# Design review: a nanobody against a ParB N-terminal domain protein

This site on the ParB N-terminal domain-containing protein of Aeromonas poses a problem of mixed chemistry. Its helices and loops set leucines and a valine among lysines, an arginine and a glutamate, so a binder has to cover nonpolar surface while accommodating charges of both signs.

Target sequence: MHFSNNYEVELVLVSSLKHIERFSAKRARWLANRIKKDGVWRVPLALDHEHNLVLDGQHRMEAAKLLGLSHVPVIRYNYAKLNIRSLRKKYFFNWAIVSERALKGDIYPYKTVKHYFPEDSTHQCHILLSELVL

Starting nanobody (VHH): QVQLVESGGGLVQAGGSLRLSCAASGSISDVFTVGWYRQAPGKQRELVAAIIFNGKTVYADSVKGRFTLSRDNAKNTVYLQMNSLKPEDTAVYYCNVYASGDYWGQGTQVTVSS

Structure prediction before any mutation:
């Protein structure tokens, strides 16, 4: 008998995702071109468990939009259980404050919120882009 | 500086047809997607139809079978043929190209009367 924390990859509608911070449009376009050339999606986005807040993958979310994908692979987390820190001295927050701002559309600047995920929760997938449309 | 110009909108009775056109003023490199979005008053902008990264055309469920997206690359023009129009198709229609830049037209009004 084996115990595991099963962080399943699931497919979620791109249109249902919410940014928690701003991103670089130029970097998102660069990433979209790399993903298109690769033909597969390898790195799931990290979402909270309740609201589809993108905890990691702001540029991957935008790349999916650029490519016209309907779905992306994600792994969900209990946001309240994650360690987070501010990358900017003037911002002080916890998971609840970040969530509240994102739900109101009052998101943080680029490179503000750093999340720490359990090591056994981060894994890649190999999903053809053709399976991420419709 | 490339501009997208929509045309073909207007007023039409339910059951009628319109053909929207979107012409680019010059070449756009590294195109990812080309398509049409629409926005009704008080609603969020929604996808209508797009040619996506692999050349496939996708449609919103609400327009499938009634709308047809096509492209004339020689004219740098994208068309949206809208048949069997319904009052709920009333919106401002926007042409969009996601490429090396993010290009949007100014919008063309489509009004479908009952």
């Amino acid at each position: 008998m084996h115990f595991s924390n099963n962080y399943e990859v699931e497919l979620v509608l791109v249109s249902s995702l919410k940014h928690i911070e701003r991103f670089s449009a130029k970097r998102a376009r660069w990433l979209a071109n790399r993903i298109k050339k690769d033909g597969v999606w390898r790195v799931p986005l990290a979402l909270d468990h309740e609201h589809n807040l993108v905890l990691d993958g702001q540029h991957r979310m935008e790349a999916a939009k650029l490519l016209g994908l309907s779905h992306v692979p994600v792994i969900r987390y209990n946001y309240a259980k994650l360690n987070i820190r501010s990358l900017r001295k003037k911002y002080f927050f916890n998971w609840a404050i970040v969530s509240e701002r994102a739900l109101k559309g009052d998101i943080y600047p680029y490179k503000t919120v750093k999340h720490y995920f359990p090591e056994d929760s981060t894994h890649q997938c190999h999903i053809l882009l053709s399976e991420l449309v419709l | 500086q490339v501009q997208l110009v929509e045309s073909g909108g207007g007023l039409v009775q339910a059951g009628g047809s319109l053909r929207l056109s979107c012409a680019a003023s010059g070449s756009i490199s590294d195109v990812f997607t080309v398509g049409w979005y629409r926005q009704a008053p008080g609603k969020q902008r929604e996808l209508v139809a797009a040619i996506i990264f692999n050349g496939k055309t996708v449609y919103a469920d609400s327009v499938k079978g009634r709308f047809t997206l096509s492209r004339d690359n020689a004219k740098n023009t994208v068309y949206l043929q809208m048949n069997s129009l319904k009052p709920e198709d009333t919106a401002v229609y926007y042409c969009n190209v996601y490429a090396s830049g993010d290009y949007w037209g100014q919008g063309t009004q489509v009004t479908v009367s009952s």

Residues are numbered sequentially along each chain, without an antibody numbering scheme. All structures and binding outcomes here come from computation, and none has been measured.

In the starting model, F32 of the binder's CDR1 lies against target A32, N33, L66 and L67. In CDR2, I52 meets target G68 and V133, while F53 rests on target L67, L69 and L129 and shares a backbone hydrogen bond with L67. In CDR3, Y98 covers target K65 and L66, and the A99 backbone hydrogen-bonds to target R29. Each mutant is built on the parent, meaning the best design up to that point.

(1) The binder with F53H should bind the target far less avidly than the parent, by prediction. The phenyl ring sits among target L67, L69 and L129, whereas the mutant cannot be placed reliably. A smaller, more polar imidazole probably suits these leucines poorly. The parent stays.

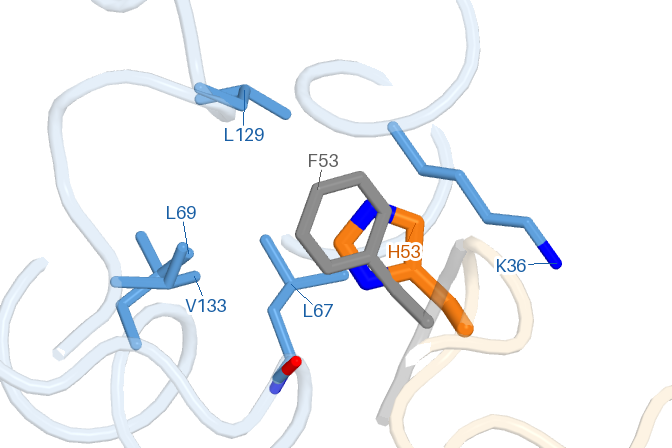
F53H laid onto the parent's pose near target L67, L69 and L129, with the old side chain gray, the new one orange and target residues blue. The close-ups each come from a single predicted structure, whose polar contacts are dashed; the text goes by what most predictions agree on, which may be fewer bonds.

(2) One would expect the V31I+T33N mutant to bind far more weakly than the parent. In CDR1, V31 has no steady partner and T33 only grazes target L66, L67 and G68. The mutant has no dependable pose, and such light contacts do not explain so large a loss. Neither swap is kept.

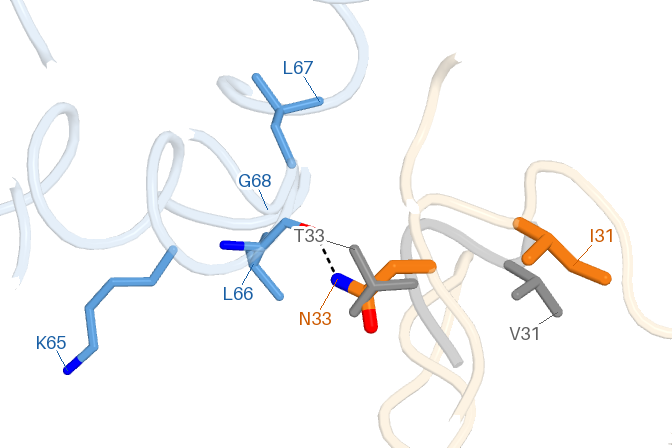
V31I+T33N, with target K65, L66, L67 and G68.

(3) The F53Y+G101P mutant is predicted to bind more tightly than the parent. Y53 keeps the three leucine contacts and the backbone bond to target L67, and adds a hydrogen bond to the backbone of target S130. In CDR3, G101 brushes target R29, while P101 has no steady contact. Binder T33 and S100 also settle against target G68 and L66, respectively. Tyrosine plausibly helps by adding a hydroxyl without giving up the ring, but proline may also stiffen its loop, and their effects cannot be separated. Both swaps carry forward.

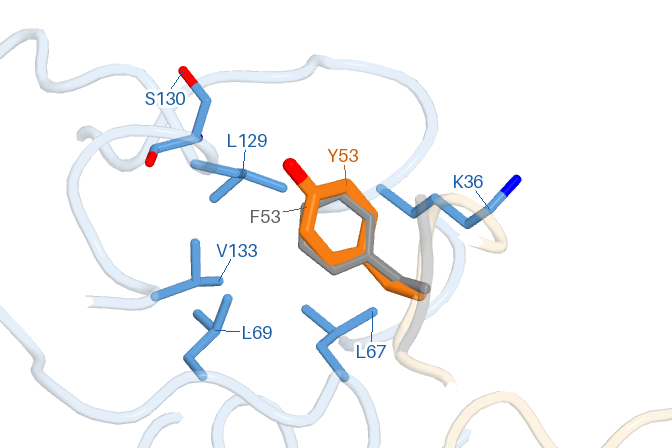
F53Y, with target L67, L69, L129 and S130.

(4) The binder with Y98R is expected to bind more avidly than the parent. In this parent, Y98 hydrogen-bonds to target E62 and lies on K65 and L66, of which R98 keeps only K65. CDR1 also shifts: D30 forms a salt bridge with target K36, V31 meets target N33, and F32 trades target N33, K36 and L67 for R29. Since position 98 itself loses contacts, the gain may come from this wider adjustment. This mutant becomes the parent.

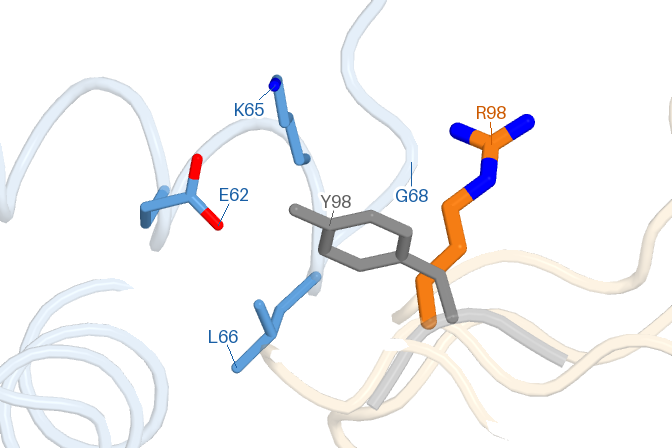
Y98R, with target E62, K65, L66 and G68.

(5) One would expect I28L+R98P to tighten binding relative to the parent. Position 28 in CDR1 has no steady target contact with either side chain. P98 keeps target K65 and regains L66. Binder F32 leaves target R29 for A32, N33 and K36, while the new contacts of binder D30 and V31 disappear. Proline's compact, rigid ring may suit this nonpolar patch, although an indirect contribution from L28 is possible. Both swaps enter the parent.

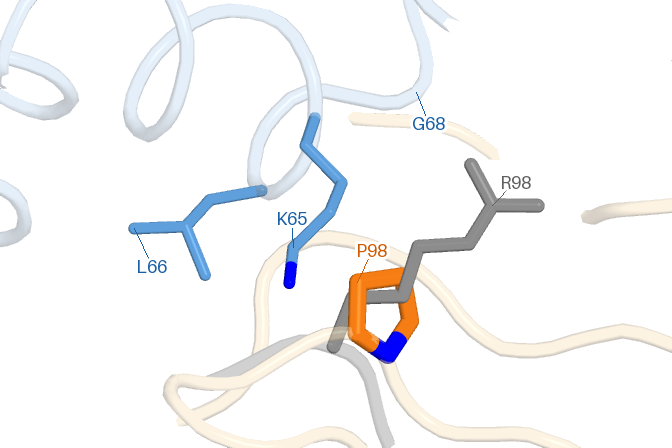
R98P, with target K65, L66 and G68.

(6) Taken as a pair, F32L+T33I is predicted to bind far less tightly than the parent. F32 spans target A32, N33, K36, L66 and L67, and T33 now hydrogen-bonds to the backbone of target L66, L67 and G68. No reliable pose emerges for the mutant. Leucine lacks the broad aromatic face and isoleucine lacks the hydroxyl, so either could be responsible. Both are dropped.

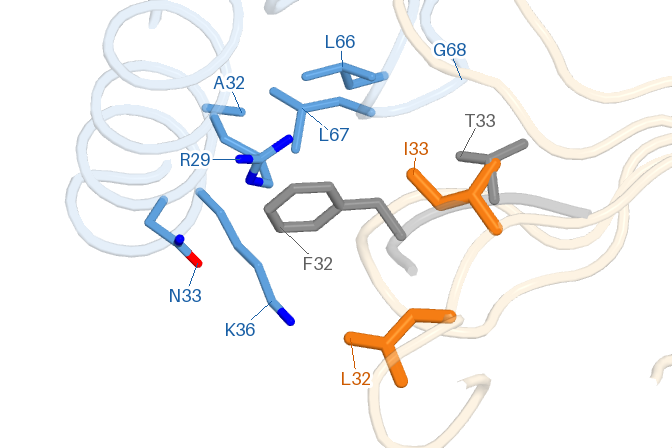
F32L+T33I laid onto the parent's pose, with target A32, N33, K36, L66, L67 and G68.

(7) The binder with F32E+V58G should, as modelled, bind far less avidly than the parent. E32 makes a salt bridge with target K36 but gives up the ring's packing. In CDR2, G58 scarcely reaches target L134, which valine covers, though binder L47 picks up that contact. Binder T33 loses its bonds to target L67 and G68, and binder D102 comes close to the like-charged target E62. The new ion pair apparently cannot repay these combined costs, and the parent stands.

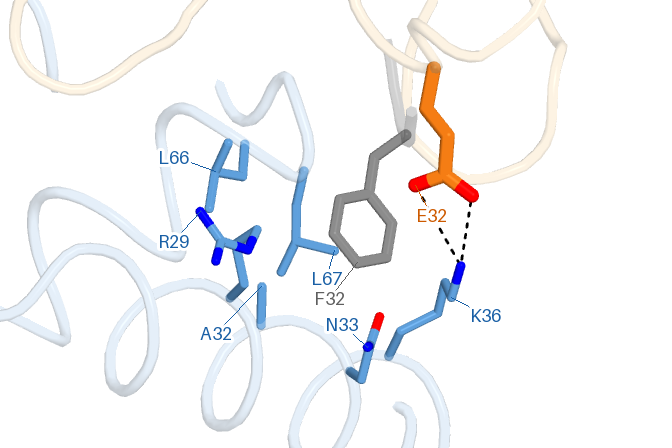
F32E, with target A32, N33, K36, L66 and L67.

(8) One would expect F32Y+D102W to bind far more weakly than the parent. Y32 retains the ring's contacts and adds a hydrogen bond to target N33. In CDR3, however, W102 finds no steady partner in place of the salt bridge from D102 to target K65. Binder P98 leaves target K65 and L66, and binder A99 loses its backbone bond to K65. This points toward D102W as the cause, without clearing F32Y. Neither is retained.

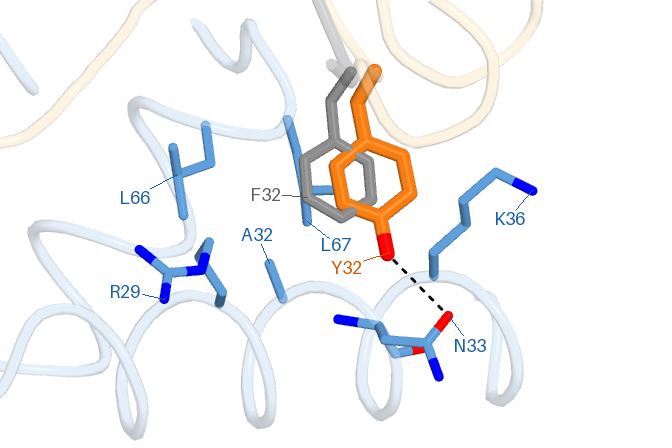
F32Y, with target A32, N33, K36, L66 and L67.

(9) The Y53D+P98Q mutant is computed to bind far less tightly than the parent. Y53 lies on target K36, L67, L69 and L129, and P98 on target K65 and L66, but the mutant has no trustworthy placement. Both swaps put polar groups against largely nonpolar surface, where shedding water is likely to be costly. The parent is unchanged.

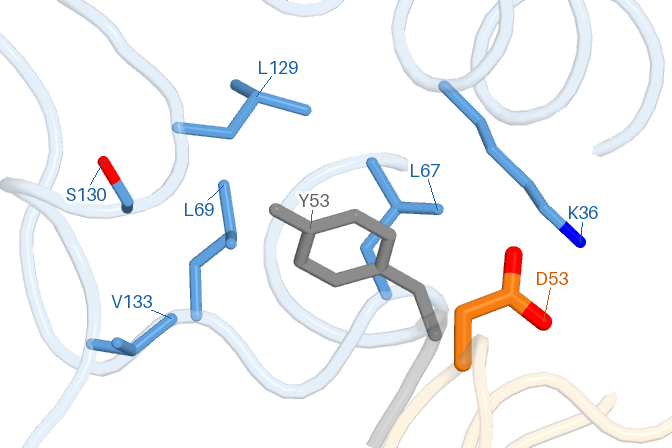
Y53D laid onto the parent's pose, with target K36, L67, L69 and L129.

(10) The binder with A99L is predicted to bind far less avidly than the parent. The backbone hydrogen bond from A99 to target K65 is lost, and L99 only skims target E62 and L66. The larger side chain probably keeps this stretch of CDR3 from approaching closely enough. Alanine stays.

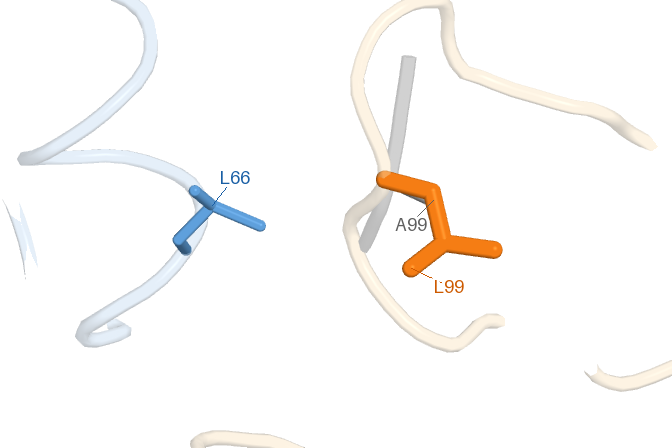
A99L, with target L66.

(11) One would expect far weaker binding from T33I+I52S than from the parent. T33 bonds to the target backbone from L66 to G68, and I52 lies on target G68 and V133. The mutant adopts a different pose, with I33 on target H126, I127 and L128 and S52 hydrogen-bonded to target E131. Losing both a hydroxyl and a nonpolar contact may remove what holds the original pose. The pair is discarded.

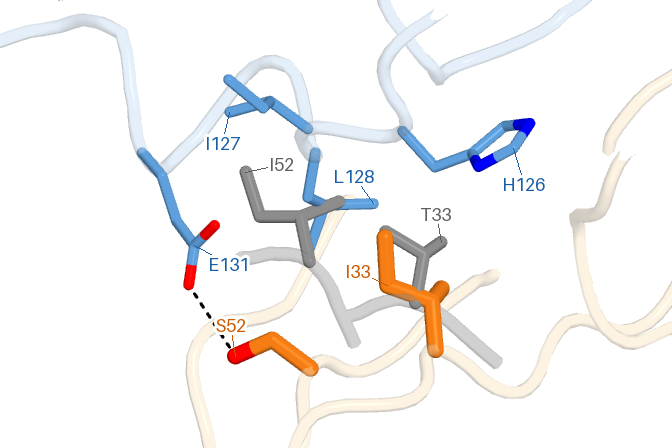
T33I+I52S, with the parent laid onto the new pose beside target H126, I127, L128 and E131.

(12) Taken together, the swaps I52Y+A99E are predicted to leave binding far weaker than the parent's. They alter both the contact with target G68 and V133 and the residue whose backbone bonds to target K65, and no convincing pose results. Tyrosine may be too bulky, while glutamate may crowd position 99, as leucine seems to, or repel target E62. Neither carries forward.

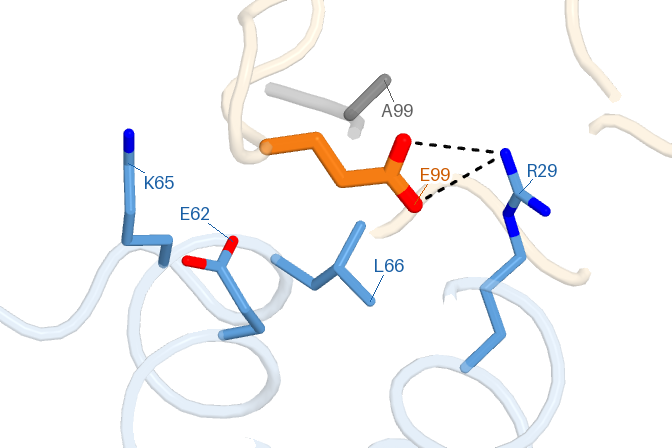
A99E, with target R29, E62, K65 and L66.

(13) The binder with I52F+Y53F is expected to bind less avidly than the parent. F52 still meets target G68 and V133, and F53 keeps the tyrosine's packing and adds target V133. However, the backbone bond to target L67 is gone, binder T33 loses its bonds to target L66 and G68, and binder P98 leaves target K65, which gains a bond from binder S100. Because F53 makes the L67 bond in the starting design, the larger residue at 52 may be displacing the loops. The parent is kept.

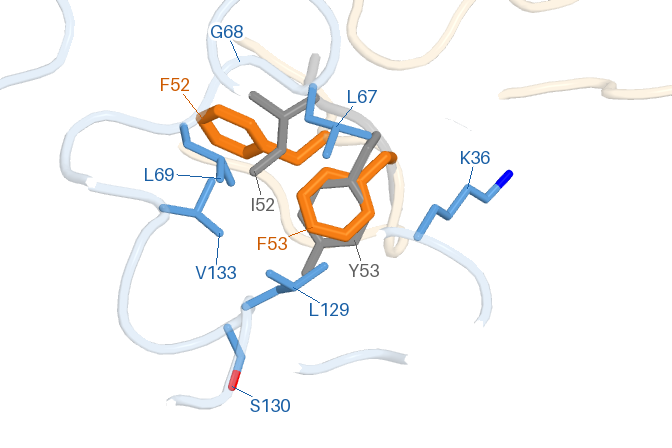
I52F+Y53F, with target L67, G68, L69, L129 and V133.

(14) One would expect the F32H mutant to bind far more weakly than the parent. H32 rests only on target R29, abandoning A32, N33, K36, L66 and L67. Neighboring CDR1 residues gain contacts, including a salt bridge from D30 to target K36, but binder V58 and P98 lose their packing. Histidine is probably too polar for this patch. A shift toward target R29 is tolerated in mutant 4, so that shift alone is unlikely to explain the loss. F32 stays.

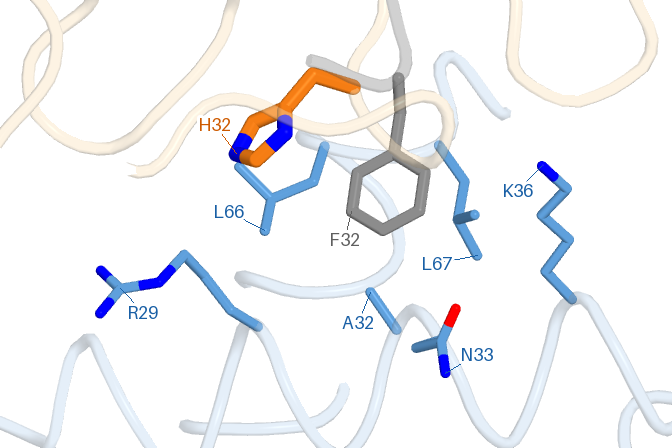
F32H, with target R29, A32, N33, K36, L66 and L67.

(15) The Y53D+A99R mutant is modelled as binding far less tightly than the parent. It has no reliable pose to compare with the parent's ring packing on target L67, L69 and L129 or its backbone bond to target K65. A carboxylate among leucines and a long side chain at binder position 99 are both plausible liabilities. Both swaps are set aside.

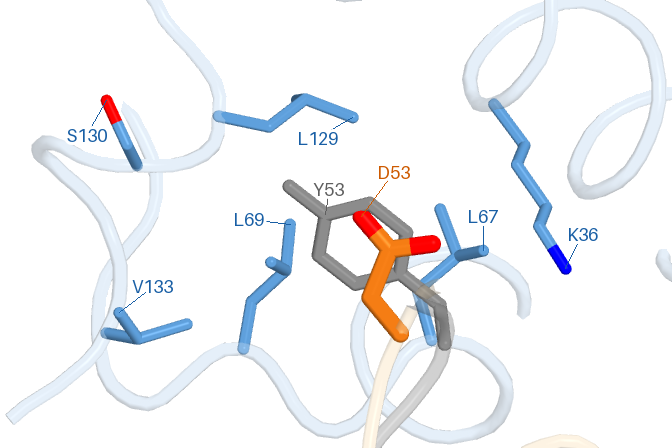
Y53D, with target K36, L67, L69 and L129.

(16) The binder with Y59L+D102K is predicted to bind far less avidly than the parent. In CDR2, L59 loses only the tyrosine's glancing contact with target L134. K102 loses the salt bridge to target K65, binder A99 loses its bond to that lysine, and binder S100 parts from target A25 and E62. Charge reversal beside K65 is the likelier cause, though it is not tested alone. The parent stands.

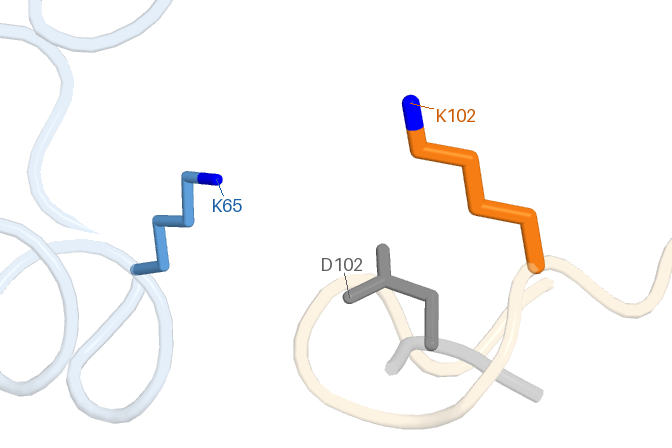
D102K, with target K65.

The best design overall is mutant 5, which carries I28L+F53Y+Y98P+G101P relative to the start. It is predicted to bind far more tightly than the starting nanobody, and its interface is modelled with confidence.

Final sequence: QVQLVESGGGLVQAGGSLRLSCAASGSLSDVFTVGWYRQAPGKQRELVAAIIYNGKTVYADSVKGRFTLSRDNAKNTVYLQMNSLKPEDTAVYYCNVPASPDYWGQGTQVTVSS

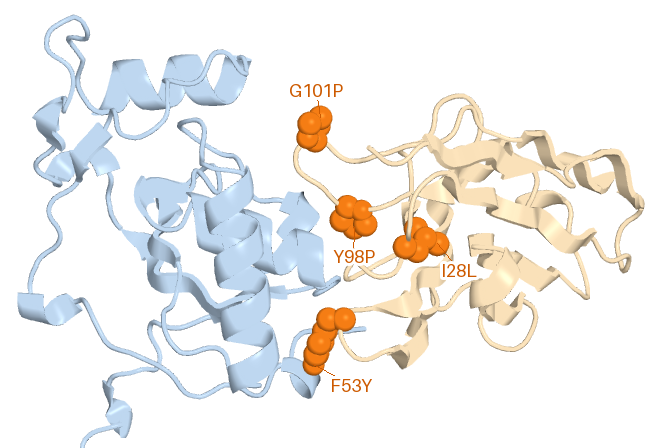
The final complex, with the target pale blue, the binder pale orange and the side chains that differ from the start as orange spheres.

The predictions favor a binder with two aromatic anchors: phenylalanine at 32, spanning target A32, N33, K36, L66 and L67, and tyrosine at 53, against target L67, L69 and L129. Around them, they favor a small hydrogen-bonding threonine at 33 for the target backbone from L66 to G68, and aliphatic I52 and V58 for target V133 and L134. In CDR3, the preferred arrangement surrounds target K65 with compact P98, small A99 and acidic D102, while S100 bonds to target E62.

Single swaps argue against histidine at either anchor and against leucine at 99. With less certainty, paired swaps argue against acidic anchors, replacing T33, changing the size of I52 and removing the negative charge at 102.